A binder for this site on the DUF3224 domain-containing protein from Pseudomonadota had to satisfy two kinds of chemistry at once. The target's strands mixed greasy side chains with charged ones, while the neighbouring loops offered backbone groups for hydrogen bonding. The problem was to cover the nonpolar surface without leaving polar groups stranded.

The target sequence was: MEPTMNDTRTTTHAIATVVVTRSEAKPYDESSHPALFEIALTETFTGDVEAESEVRALQARRADGSASMVSMQRVRGTLSGRRGSFVLQGSEIIQNGRIEAAWFVVPGSGTGDLSGLHGEGGFEGEFGKSSDATLDYGFT

The starting design, a minibinder of 67 residues, was: SADSVIVILMHKPTPEEEKLIDKIKEWVRKGLTPEDREKAVEELMKEFDISEEEARKVLDFVIAQMQ

Co-folded model of the target and the binder:
Amino acid sequence: MEPTMNDTRTTTHAIATVVVTRSEAKPYDESSHPALFEIALTETFTGDVEAESEVRALQARRADGSASMVSMQRVRGTLSGRRGSFVLQGSEIIQNGRIEAAWFVVPGSGTGDLSGLHGEGGFEGEFGKSSDATLDYGFT
Amino acid sequence: SADSVIVILMHKPTPEEEKLIDKIKEWVRKGLTPEDREKAVEELMKEFDISEEEARKVLDFVIAQMQ
Repeated sequence: MEPTMNDTRTTTHAIATVVVTRSEAKPYDESSHPALFEIALTETFTGDVEAESEVRALQARRADGSASMVSMQRVRGTLSGRRGSFVLQGSEIIQNGRIEAAWFVVPGSGTGDLSGLHGEGGFEGEFGKSSDATLDYGFT
Repeated sequence: SADSVIVILMHKPTPEEEKLIDKIKEWVRKGLTPEDREKAVEELMKEFDISEEEARKVLDFVIAQMQ
């Protein structure tokens, strides 16, 4: 039954537009640099992902505008028509006005028709410009 | 708050928010006049429903991204 062991190499590319629907950011350490922030967001996805998510993140922000962030979010809705939920673990760097973000599906987090989901994605962009979120995904 | 807006702009601004930021960036590229600075503050206040003080913080952050 060895042929099915390689199904994880087949991935599908998903693209979605993401809009932040709520944003709360609060400093929790401004006693030194970089300053540290707690962040809570809600987001709506449209496109290959039709979903809502709740995000929790921690960000380090420097006076020159560069920043580093880690996050966890639960996405609930559909991925290419499959209903369920999954968790994305992500990181993001902002440097020289450029943004690089990457995330992966937390192993074992897929539910419903998304059971066995794996994947990774992200975006690259510019501060103040929208970019589509991506996910290259498959199932085990 | 200003920090909440900054996070929106880092991630997924709406098309309207993006258009405003593009306009502000253009004013900065041309040498942000005192008049354009005050216009930018007012537009940020309206778009994000924030105070003048918070809008000035957002503007400073936008300028920092262009350095």

All structures were computed, and effects on binding were judged by a model's rating of the interface rather than measured.

In the starting model, the binder's first helix lay across the target's strands. Its second helix met the target loop from E126 to S130, and its fourth reached target G65 and F127. Each trial made one or more swaps in the template, meaning the best design up to that point.

The first trial, M10->R, was predicted to be very harmful. Binder M10, in the first helix, had rested against target Q59, I94 and F127. With arginine there, the model could not place the binder reliably, so there were no new contacts to interpret. A plausible cause was the cost of bringing a charge into a largely nonpolar patch.

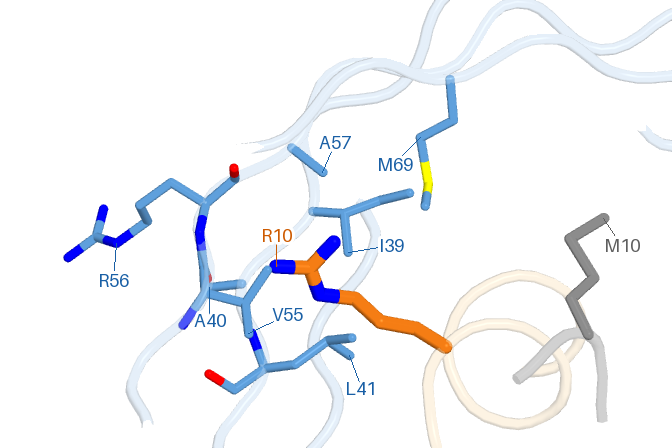
M10->R is shown with the variant laid onto the template's pose, the old side chain in gray, the new one in orange, and target residues including I39, L41 and M69 in blue. Each close-up shows one of several predicted models, with close polar atoms joined by dashes; the text goes by what most predictions agree on, which may be fewer bonds.

In the second trial, I21->N was expected to reduce affinity. Binder I21, in the second helix, had only grazed target G128, and asparagine sat more closely against it, as did binder L9. However, binder I8, P13 and Q65 lost their packing against target V20, S130 and G97, respectively. Asparagine is polar and a poor helix former, so it may have given the binding face less support.

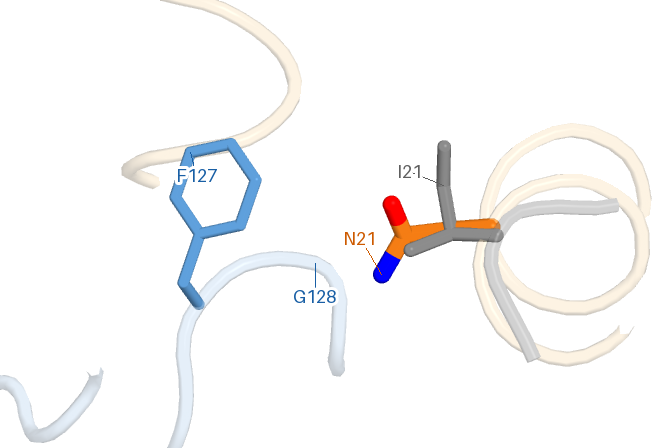
I21->N is shown beside target F127 and G128.

The third trial, K12->R, was predicted to leave binding about the same. In the loop after the binder's first helix, lysine had touched target V18 and V20. Arginine lay against V18, V19 and F123 and formed a backbone-to-backbone hydrogen bond with V20, while binder H11 gained contact with target L41. These additions brought no evident benefit, and the starting design remained the template.

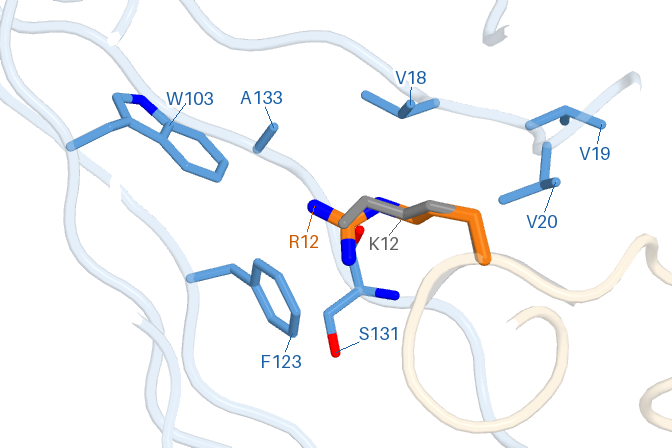
K12->R is shown among target V18, V19, V20 and F123.

A64->K, the fourth trial, was predicted to boost binding. Alanine, in the binder's fourth helix, had scarcely reached target A63, D64 and G65, whereas lysine formed a hydrogen bond to the backbone of A63. Its length and terminal amine probably suited a loop carbonyl that a methyl group could not engage. Elsewhere, binder K12 gained a hydrogen bond to the backbone of target S131, while binder P13 and Q65 stopped packing against target S130 and G65, respectively. This variant became the template.

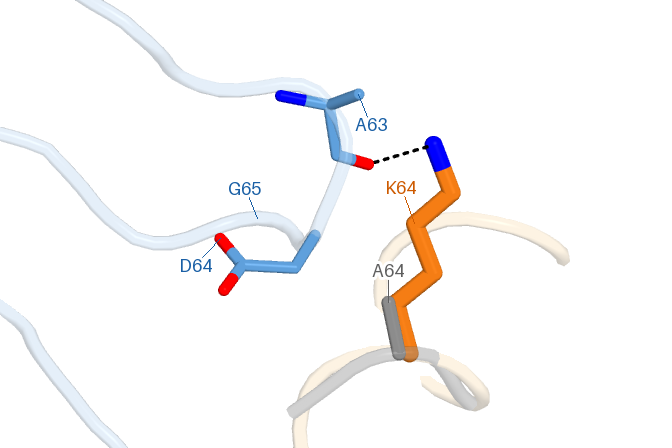
A64->K is shown next to target A63, D64 and G65.

The fifth trial, K12->S, was superior by the score. In the new template, binder K12 had contacted target V18, V19 and F123 and bonded to the backbones of V20 and S131. Serine kept the V18 contact and the main-chain bond with V20, gave up the rest, and added a hydrogen bond to the backbone of V18. A short hydroxyl side chain may have fitted this strand more comfortably than a long, charged one. S12 was carried forward with K64.

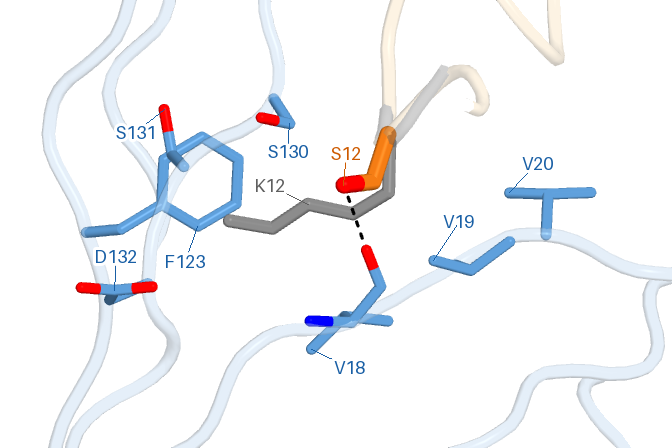
K12->S is shown with target V18, V19, V20, F123 and S131.

The sixth trial combined I8->L + E18->R + D22->A and was predicted to diminish binding. In the binder's second helix, E18 and D22 had both formed salt bridges with target K129. R18 still touched K129 and hydrogen-bonded to target S130, but lost the bond to its backbone, and A22 made no lasting contact. In the first helix, leucine at position 8 touched target V20 where isoleucine had touched S23. Losing both salt bridges and placing a positive charge beside K129 seemed the likeliest cause, although none of the swaps was tested alone.

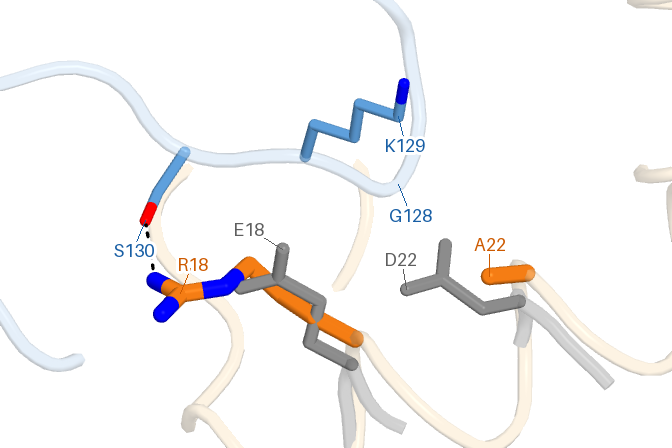
E18->R + D22->A is shown against target G128, K129 and S130.

In the seventh trial, S12->P was expected to reduce affinity sharply. The binder's serine had bonded to the backbones of target V18 and V20, and the proline variant yielded no trustworthy bound arrangement. Proline lacks both a hydroxyl and a backbone amide hydrogen, and its ring restricts the chain, so it probably prevented this loop from pairing with the strand.

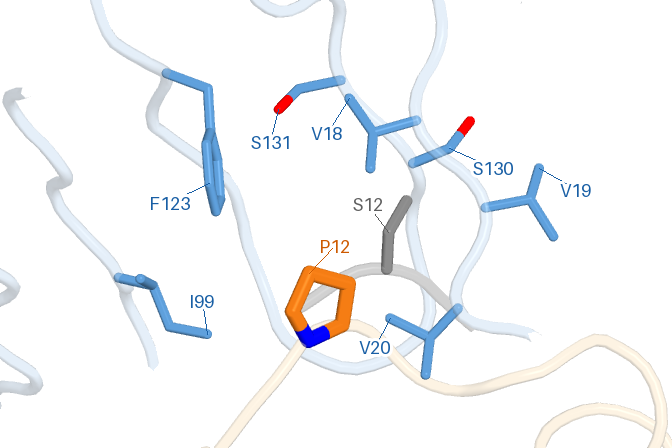
S12->P is shown near target V18, V19, V20 and F123.

The eighth trial, S4->D, was predicted to be harmless, with no clear gain. Near the start of the binder's first helix, aspartate preserved most of serine's contacts with target S23 and A25, losing only the hydrogen bond to the backbone of S23. Binder S12 and P13 picked up contacts with target V19 and S130, respectively. Either small polar residue appeared adequate, and the template kept its serine.

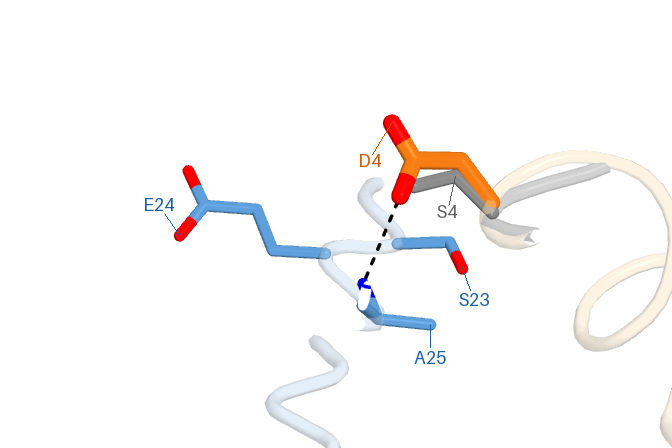
S4->D is shown alongside target S23, E24 and A25.

D3->W, the ninth trial, was far inferior by the score. Binder D3, in the first helix, had touched target F37 and formed a salt bridge with target R61. Tryptophan spread over A25, P27, F37 and R61 but could not supply the opposite charge. The result suggested that pairing with R61 was worth more than covering extra surface, though the ring's bulk may also have been a burden.

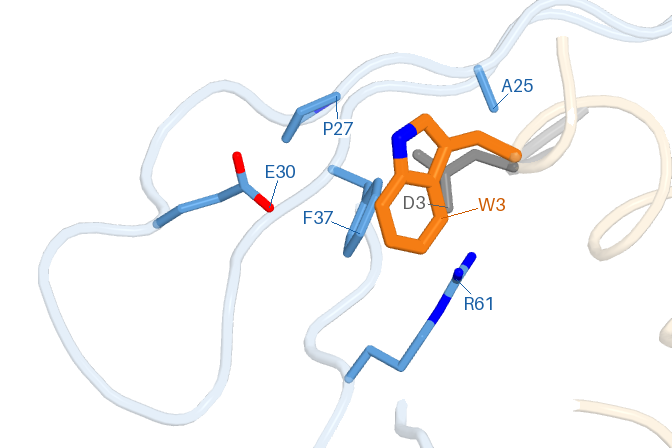
D3->W is shown with target A25, P27, F37 and R61.

The tenth trial, L9->Y, was predicted to diminish binding severely. Binder L9, in the first helix, had nestled against target F127 and G128 and shared a main-chain hydrogen bond with G128. The model found no convincing way to dock the variant. Perhaps the larger, hydroxyl-bearing ring could not fit where the two backbones came so close.

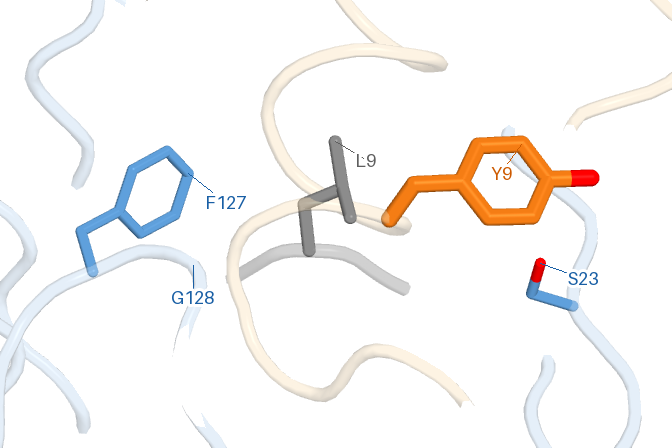
L9->Y is shown near target S23, F127 and G128.

In the eleventh trial, H11->F was level with the template by the score. At the end of the binder's first helix, both rings lay against target L41 and M69, and the backbone of F11 added a hydrogen bond to target S131. One flat ring apparently substituted for the other, and histidine was retained.

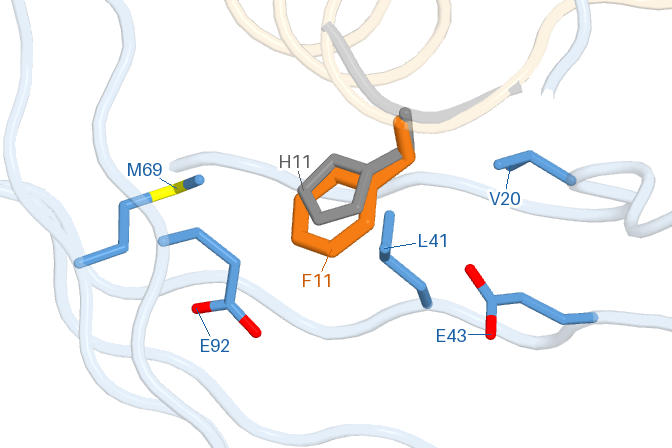
H11->F is shown among target V20, L41, E43, M69 and E92.

The twelfth trial, P13->H, was predicted to be highly harmful. In the binder's loop, histidine kept proline's contacts with target G128 and K129, and its backbone bonded to target S130. The losses lay nearby: binder L9 gave up its main-chain bond with target G128, and binder H11 left target L41 and M69 for V20. Proline's rigidity may have held these neighbours in position.

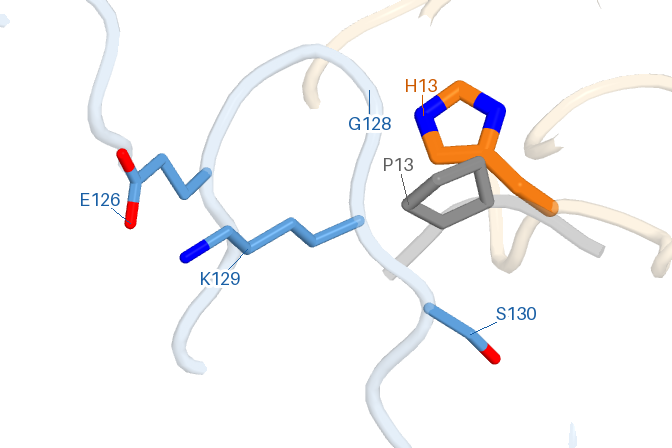
P13->H is shown by target G128, K129 and S130, with the old binder laid onto the new pose.

The thirteenth trial, S4->D + V7->T + S12->F, was expected to enhance affinity. Binder D4 made the same contacts as when tried alone, and T7, in the first helix, touched target I39 and L41 as valine had. F12 surrendered serine's hydrogen bond to target V18 but kept the main-chain bond with V20, and it packed against V18, V19, V20, E43, F123 and S131. Binder H11 and P13 also gained packing against target E92 and S130, respectively. The ring's broad coverage of a mostly nonpolar patch was an appealing explanation, but this trial could not apportion the credit. All three swaps entered the template.

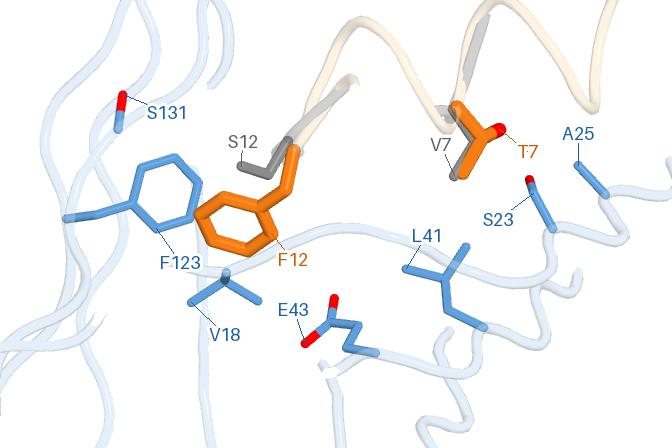
V7->T + S12->F is shown with target V18, L41, E43, F123 and S131.

F12->M, the fourteenth trial, was inferior by the score. Methionine kept the main-chain bond with target V20 and still touched V18, V19, F123 and S131, but no longer packed against V20 or E43. Among other shifts, binder T7, M10 and H11 lost contact with target L41, Q59 and M69, respectively, although the latter two found new partners. A flexible hydrophobic chain seemed to fill the patch less well than a broad ring.

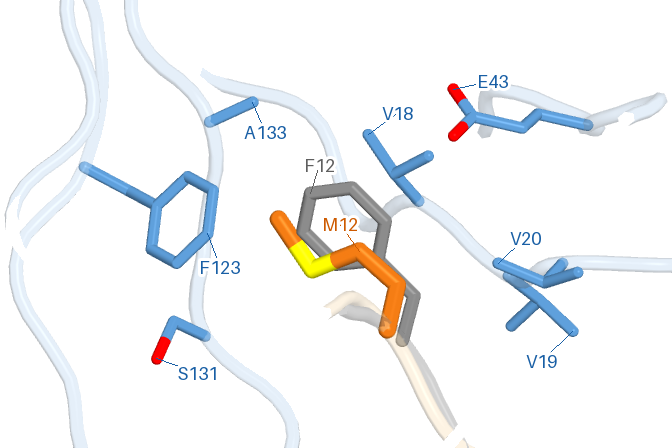
F12->M is shown against target V18, V19, V20, E43 and F123.

In the fifteenth trial, H11->R was predicted to be harmless but no improvement. In this template, binder H11 had touched target L41, M69 and E92 and hydrogen-bonded to E92. Arginine kept the L41 contact and formed salt bridges with target E43 and E92. The charge pairs may only have offset the lost packing and the cost of shedding water, and H11 stayed.

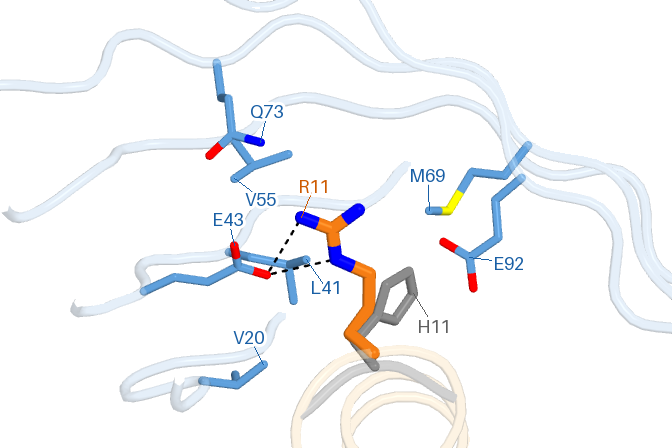
H11->R is shown beside target L41, E43, M69 and E92.

The sixteenth trial, F12->K, was expected to reduce affinity greatly. Lysine retained the main-chain bond with target V20 and contacts with V18, V19 and F123, but lost the packing against V20, E43 and S131. Binder T7, L9 and H11 also lost packing against target L41, G128 and E92, respectively. Together with the methionine result, this suggested that the ring mattered in its own right and that a charged chain suited the patch less than a neutral one.

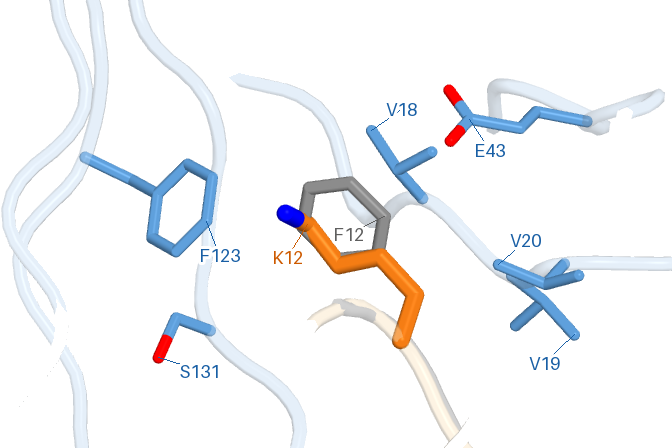
F12->K is shown among target V18, V19, V20, E43, F123 and S131.

The best design overall came from the thirteenth trial and differed from the start by S4->D + V7->T + K12->F + A64->K. It was far superior to the starting design by the score, and its interface was modelled with confidence.

Its sequence was: SADDVITILMHFPTPEEEKLIDKIKEWVRKGLTPEDREKAVEELMKEFDISEEEARKVLDFVIKQMQ

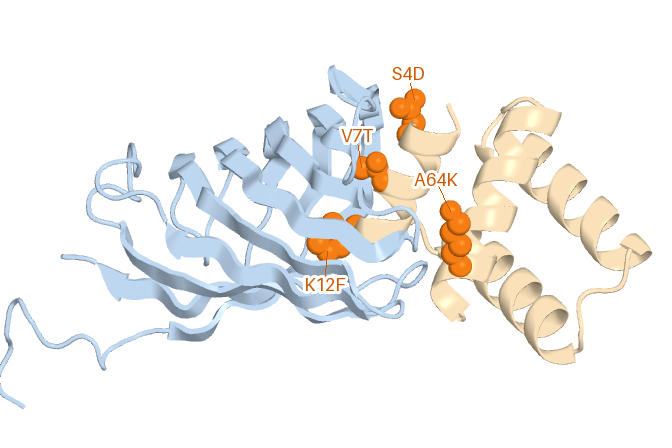
The whole final complex is shown with the target in pale blue, the binder in pale orange, and the side chains that differ from the start as orange spheres.

Taken together, the predictions favored a binder with a nonpolar centre: L9 and M10 against target F127, and an aromatic ring at position 12 over target V18, V19, V20 and F123. They favored keeping the main-chain bonds from binder positions 9 and 12 to target G128 and V20, with proline at 13 as a likely brace. Around that centre, they preferred an acid at binder position 3 for target R61, a lysine at 64 to reach the backbone of target A63 and, on the evidence of one combined trial, acids at 18 and 22 for target K129.

The predictions left some freedom at binder position 4, which accepted serine or aspartate, and at 11, which accepted histidine, phenylalanine or arginine. Threonine at 7 was never tested alone. They disfavored arginine at 10, tyrosine at 9, tryptophan at 3, proline or a long positive side chain at 12, histidine at 13 and asparagine at 21, even where the new side chain touched more of the target.